User: The target is the high-potential iron-sulfur protein from Chromatiaceae: VPANAVTESDPAAVALKYHRDAASSERVAAARPGLPPEEQHCENCQFMNPDSAAADWKGCQLFPGKLINLSGWCASWTLRAG

The starting binder is a nanobody: QVQLVETGGGLVQPGGSLKLSCAASGSISSFFYMGWYRQAPGKQRELVATMYDYGTIVSEDSVKGRFTISRDNAKNTVYLQMNSLKPEDTAVYYCNALSLEGLPRMYWGQGTQVTVSS

Predicted structure:
Amino acid sequence: VPANAVTESDPAAVALKYHRDAASSERVAAARPGLPPEEQHCENCQFMNPDSAAADWKGCQLFPGKLINLSGWCASWTLRAG
Amino acid sequence: QVQLVETGGGLVQPGGSLKLSCAASGSISSFFYMGWYRQAPGKQRELVATMYDYGTIVSEDSVKGRFTISRDNAKNTVYLQMNSLKPEDTAVYYCNALSLEGLPRMYWGQGTQVTVSS
């Protein structure tokens, strides 16, 4: 785990409900459009930046200067357009 | 319609100081974070500092101790006090803000040039 990875206790992570392993009920309740809830992950999120050499840890515009896990999710998940 | 307007850029000698300001206009009452990025010629835009509405600050190591970010939430304004400026700080500085009111939306200013040259 990179030293600058978002921790789930980080106030920003709490506010956005970011989890490396988010519960299906949270994804269903958020009702984000574009993909079935179980397919929604940071890997296919508009806010993910593929700007790190680490395979599973990339930048995220919602967490400036930190990394999120590509298998994670948050309540602001937004389908990446193209 | 949110617009971010930066002021305070300019030309300054090494070791000098500048204070950047960015005011947000429009219908958004608060921003989850406001901050600053910069882009030097031929380089990617990089984070300088950001401040969350709950007070936490994230800043790049190269500016820690020299740059101080602050916010006036009543005016929806973020500031960047830049001290001990170096030629490598030369860049266009962009204000950036994230709103979580409704759908998440990110806003960028037009940028203000900071040039540090002897």

How does it sit on the target?

Model: All structures and binding effects here are computed, not measured. Numbering runs sequentially along each chain, without an antibody scheme.

Against a helical patch of the target, binder Phe32 in CDR1 touches Ala12, Ala15 and Leu16, with Tyr52 and Tyr54 of CDR2 and Leu100 of CDR3 alongside. On the target's loops, binder Tyr33, Leu47 and Thr50 surround Pro64. From CDR3, Leu98 meets target Leu62, Met106 meets Gln61, and Pro104 meets Phe47 and Ser76.

User: Binder Tyr52 rests on target Ala12. What happens on changing tyrosine 52 to alanine?

Model: Predicted affinity is lower, and no reliable pose emerges. Removing the ring may leave a gap.

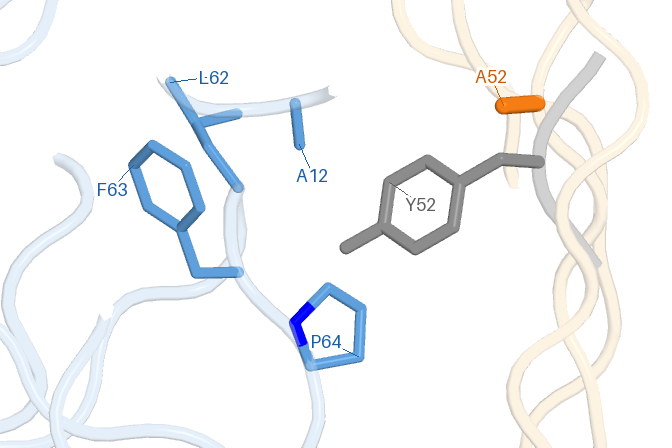
Tyrosine 52 to alanine, with the old side chain gray, the new one orange, and target Ala12, Leu62, Phe63 and Pro64 blue. Throughout, dashed lines are the polar contacts of just the one model drawn; the text follows the consensus of the predictions, so the two can differ.

User: Binder Tyr54 touches target Pro11 and Ala12, hydrogen bonding to the latter's backbone. What about tyrosine 54 to aspartate?

Model: This candidate is predicted to bind worse. Its placement is uncertain, but a charge probably suits this nonpolar patch poorly.

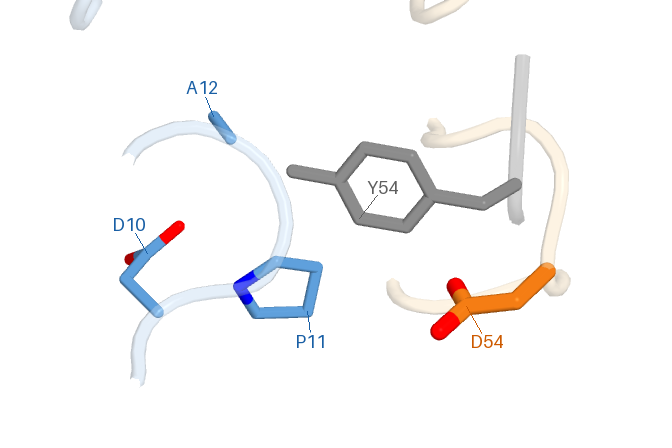
Tyrosine 54 to aspartate, beside target Asp10, Pro11 and Ala12.

User: And leucine 98 to phenylalanine, where the leucine touches target Leu62?

Model: It comes out ahead in the prediction and becomes the best design so far. Phe98 reaches target Phe47 and Gln61 as well as Leu62, suggesting that the broader ring fills the space better. Binder Tyr52 gains a hydrogen bond to the target's Leu62 backbone and Tyr33 settles against Gln61, while Pro104 leaves Ser76.

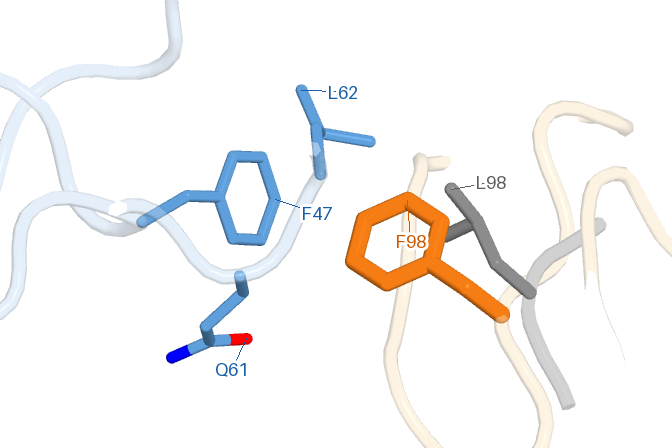
Leucine 98 to phenylalanine, beside target Phe47, Gln61 and Leu62.

User: Binder Tyr33 contacts target Gln61, Leu62 and Pro64, and hydrogen bonds to the Gln61 backbone. How does tyrosine 33 to methionine fare?

Model: Predicted affinity is higher, so the change is kept alongside Phe98. Met33 gives up target Gln61 but holds Leu62 and Pro64, where a flexible nonpolar chain may fit more easily. Binder Val58 now meets target Pro64, and binder Pro104 trades target Phe47 for Arg32 and Ser76.

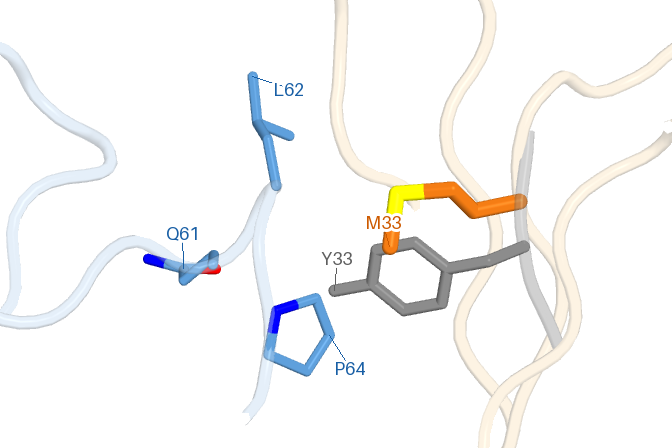
Tyrosine 33 to methionine, beside target Gln61, Leu62 and Pro64.

User: Binder Tyr52 now links target Ala12 and the Leu62 backbone. What does tyrosine 52 to tryptophan do?

Model: The predicted effect is strongly negative. There is no dependable pose to interpret, though the larger ring may not fit.

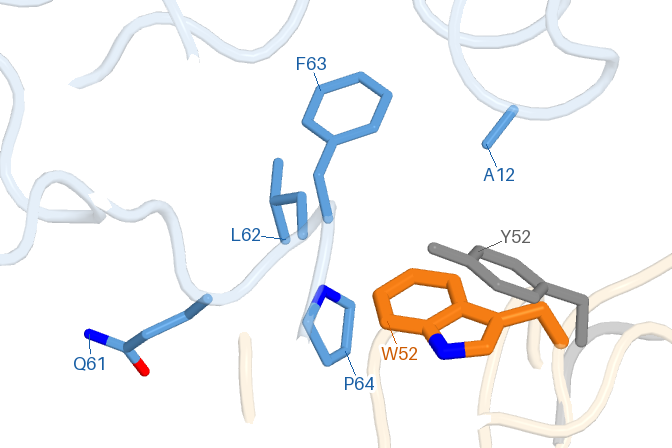
Tyrosine 52 to tryptophan, overlaid on the earlier design's pose, with target Ala12, Gln61, Leu62, Phe63 and Pro64.

User: And tyrosine 52 to isoleucine, starting from those same contacts?

Model: It falls far behind in the prediction, also without a clear placement. Isoleucine is nonpolar but lacks the flat ring and hydroxyl, which may both matter here.

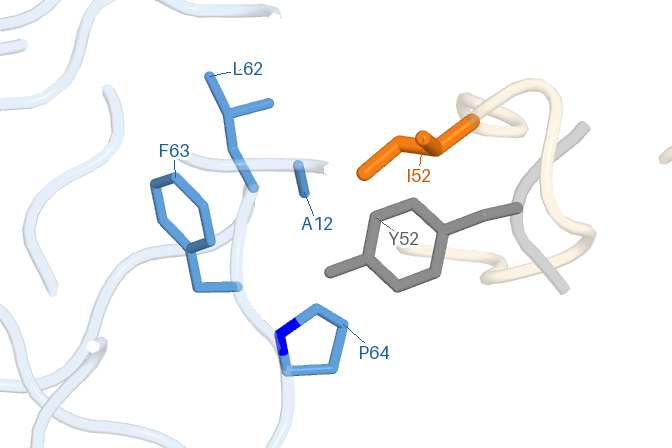
Tyrosine 52 to isoleucine, beside target Ala12, Leu62, Phe63 and Pro64.

User: Binder Phe32 lies against target Ala12, Ala15 and Leu16. What about phenylalanine 32 to serine?

Model: Predicted affinity is much lower. Ser32 makes no lasting contact, and the binder shifts. Its Tyr54 loses target Pro11 and the Ala12 hydrogen bond, and its Thr50 leaves Pro64. Binder Tyr37, Tyr52 and Thr56 pick up target Pro64, Leu16 and Pro11, respectively. The phenyl ring probably anchors the original pose.

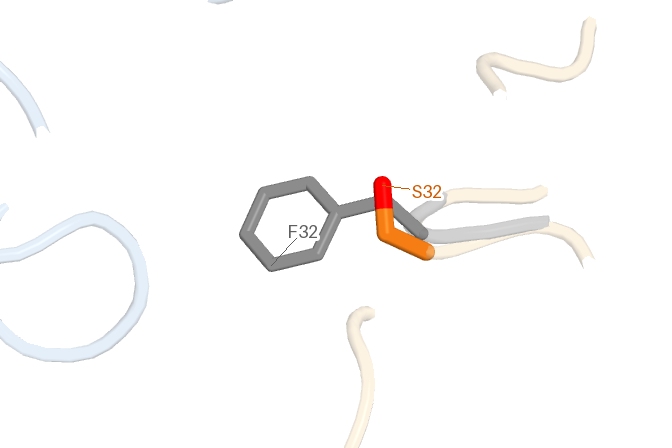
Phenylalanine 32 to serine, with the old binder overlaid on the new pose and no target residue near enough to draw.

User: What about tyrosine 54 to phenylalanine, given the tyrosine's packing on target Pro11 and Ala12 and its backbone hydrogen bond?

Model: Predicted affinity is about the same, and Tyr54 stays. Phe54 keeps the packing without the bond, so the hydroxyl appears dispensable.

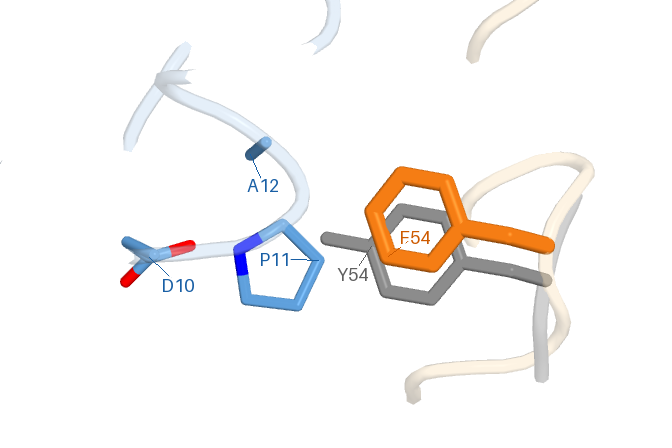
Tyrosine 54 to phenylalanine, beside target Asp10, Pro11 and Ala12.

User: Binder Met33 touches target Leu62 and Pro64. How does methionine 33 to serine compare?

Model: It is predicted to bind far worse. Ser33 has no stable contact, probably being too short and polar for this surface. Binder Val58 also loses target Pro64, although binder Leu100 regains Leu16.

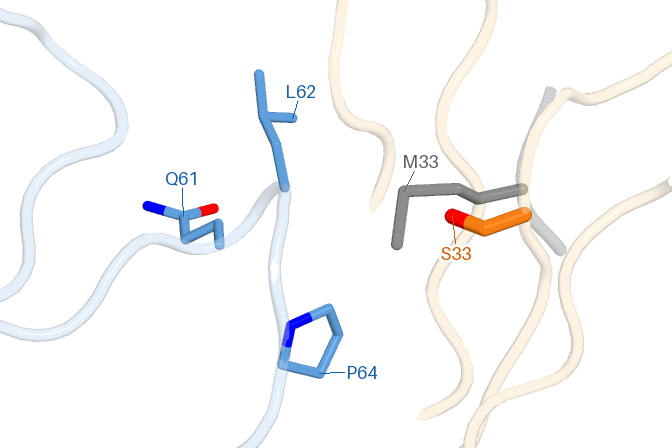
Methionine 33 to serine, beside target Gln61, Leu62 and Pro64.

User: Back at the ring on target Pro11 and Ala12, what follows from tyrosine 54 to glycine?

Model: The predicted effect is negative. Gly54 has no consistent hold on the target, and binder Val58 slips off target Pro64. Lost ring packing is the likely cost.

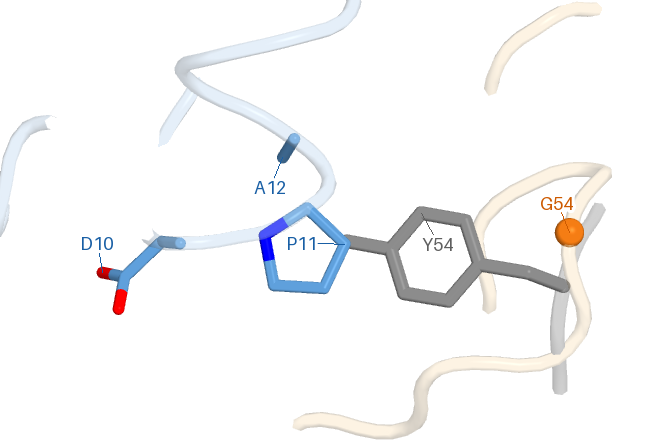
Tyrosine 54 to glycine, beside target Asp10, Pro11 and Ala12.

User: In the best design so far, Met106 touches target Phe47. What about methionine 106 to tryptophan?

Model: This candidate is predicted to bind better, and the change carries forward with Met33 and Phe98. Trp106 covers target Phe47, Gln61 and Leu62 and hydrogen bonds to Gln61. Its broad ring and NH donor plausibly outweigh the contact lost between binder Thr50 and target Pro64.

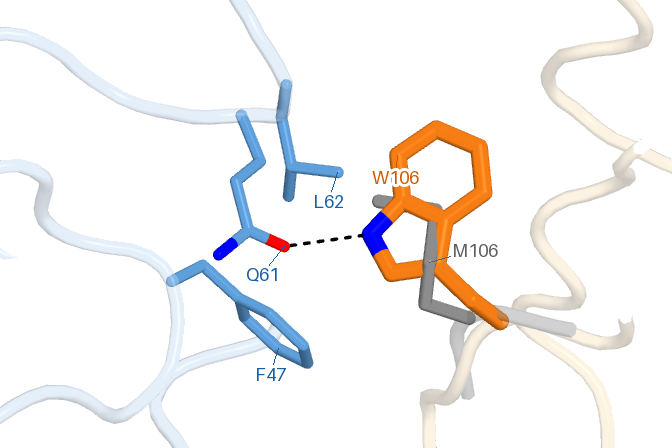
Methionine 106 to tryptophan, beside target Phe47, Gln61 and Leu62.

User: Binder Tyr54 still holds target Pro11 and Ala12. How does tyrosine 54 to isoleucine do?

Model: It comes out behind in the prediction. Ile54 touches only target Pro11, and binder Phe32 loses Ala12 too. A branched chain seems a poor substitute for a flat ring.

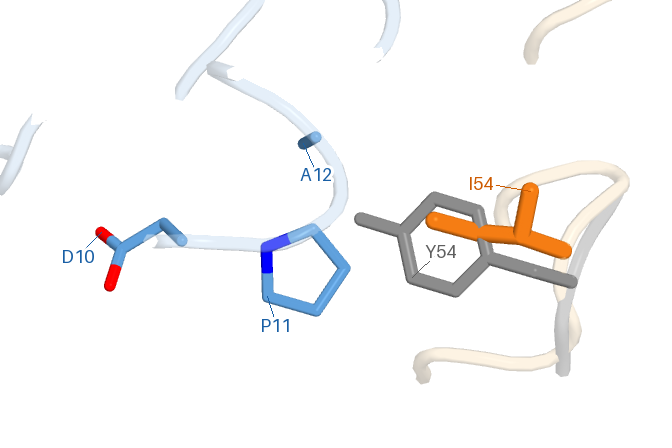
Tyrosine 54 to isoleucine, beside target Asp10, Pro11 and Ala12.

User: Binder Pro104 sits against target Arg32 and Ser76. And proline 104 to glutamine?

Model: The predicted effect is roughly neutral, so Pro104 remains. Gln104 swaps that packing for a hydrogen bond to target Ser76, perhaps an even trade.

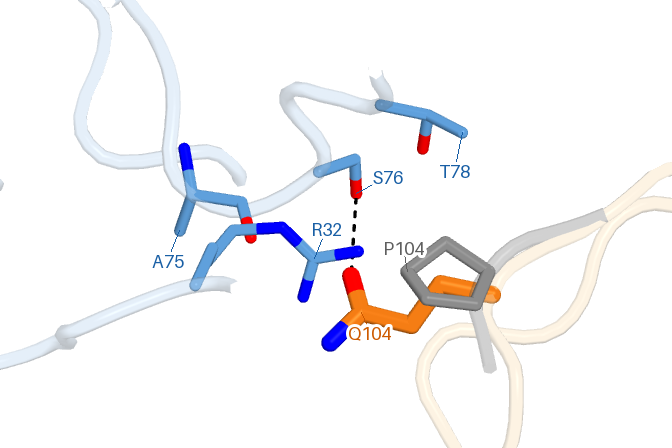
Proline 104 to glutamine, beside target Arg32, Ala75, Ser76 and Thr78.

User: What about tyrosine 54 to leucine, again replacing the ring on target Pro11 and Ala12?

Model: Predicted affinity is lower. Leu54 keeps target Pro11 but misses Ala12, suggesting that nonpolar character alone is not enough.

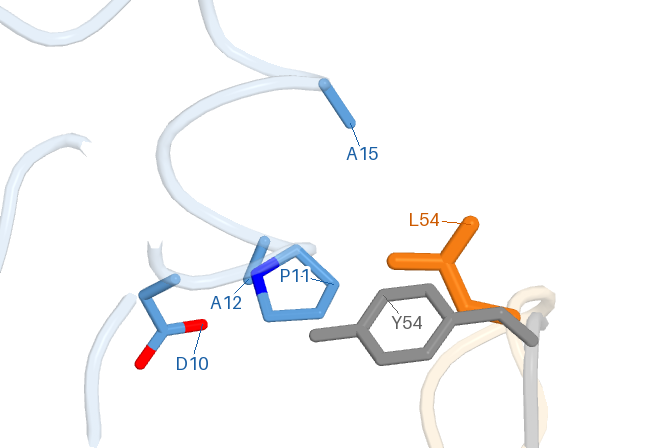
Tyrosine 54 to leucine, beside target Asp10, Pro11, Ala12 and Ala15.

User: With Trp106 present, binder Tyr52 still meets target Ala12 and bonds to the Leu62 backbone. What does tyrosine 52 to tryptophan do now?

Model: It is predicted to bind far worse. Trp52 touches target Ala12 and Pro64 but lacks the hydrogen bond, and binder Leu47 loses Pro64. The extra bulk may disturb the neighboring packing.

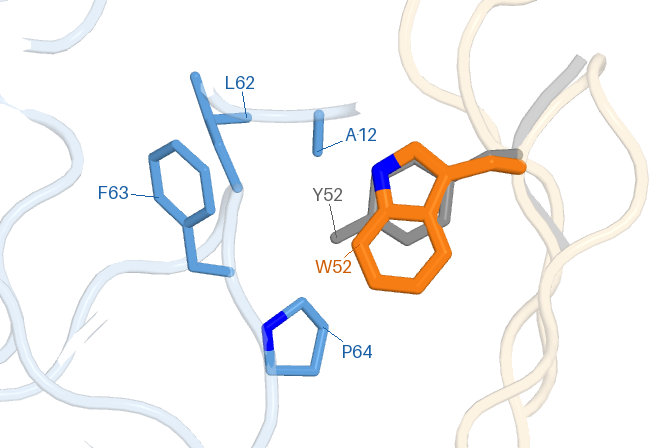
Tyrosine 52 to tryptophan, beside target Ala12, Leu62, Phe63 and Pro64.

User: And phenylalanine 32 to tyrosine, where the ring meets target Ala12, Ala15 and Leu16?

Model: Predicted affinity is much lower. Tyr32 retains target Ala15 and Leu16 but loses Ala12. That alone hardly explains so large a drop, though the hydroxyl may be hard to accommodate on a snug nonpolar surface.

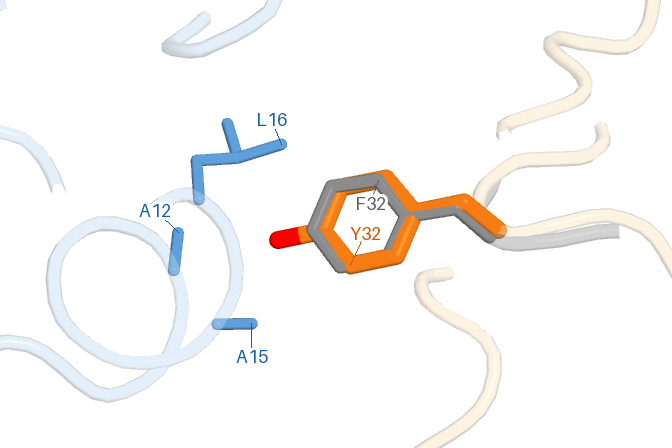
Phenylalanine 32 to tyrosine, beside target Ala12, Ala15 and Leu16.

User: Which design is best overall?

Model: It combines leucine 98 to phenylalanine, tyrosine 33 to methionine and methionine 106 to tryptophan. It is predicted to bind far better than the start, with a confidently modelled interface.

Its sequence is: QVQLVETGGGLVQPGGSLKLSCAASGSISSFFMMGWYRQAPGKQRELVATMYDYGTIVSEDSVKGRFTISRDNAKNTVYLQMNSLKPEDTAVYYCNAFSLEGLPRWYWGQGTQVTVSS

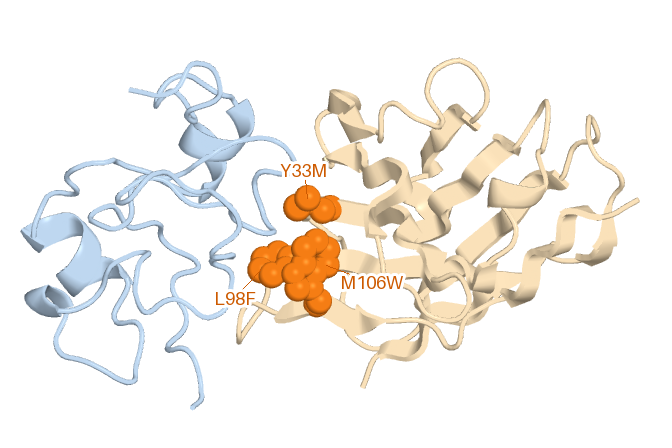
The whole final complex, with the target pale blue, the binder pale orange and side chains that differ from the start as orange spheres.

User: What does this target want from a binder?

Model: The predictions favor closely fitted, mostly nonpolar side chains. At the target's helical patch, they favor phenylalanine at binder position 32 and an aromatic ring at 54, either tyrosine or phenylalanine. At 52 they favor tyrosine, which bridges target Ala12 and the Leu62 backbone.

On the target's loops, they favor binder Met33 against Leu62 and Pro64, and the large aromatics Phe98 and Trp106 against Phe47 and Leu62, with Trp106 also bonding to Gln61. Binder position 104 accepts proline or glutamine.

They argue against serine at 32 or 33, alanine or isoleucine at 52, and losing the ring at 54. Nor are aromatics interchangeable: tyrosine at 32 and tryptophan at 52 both carry large predicted costs.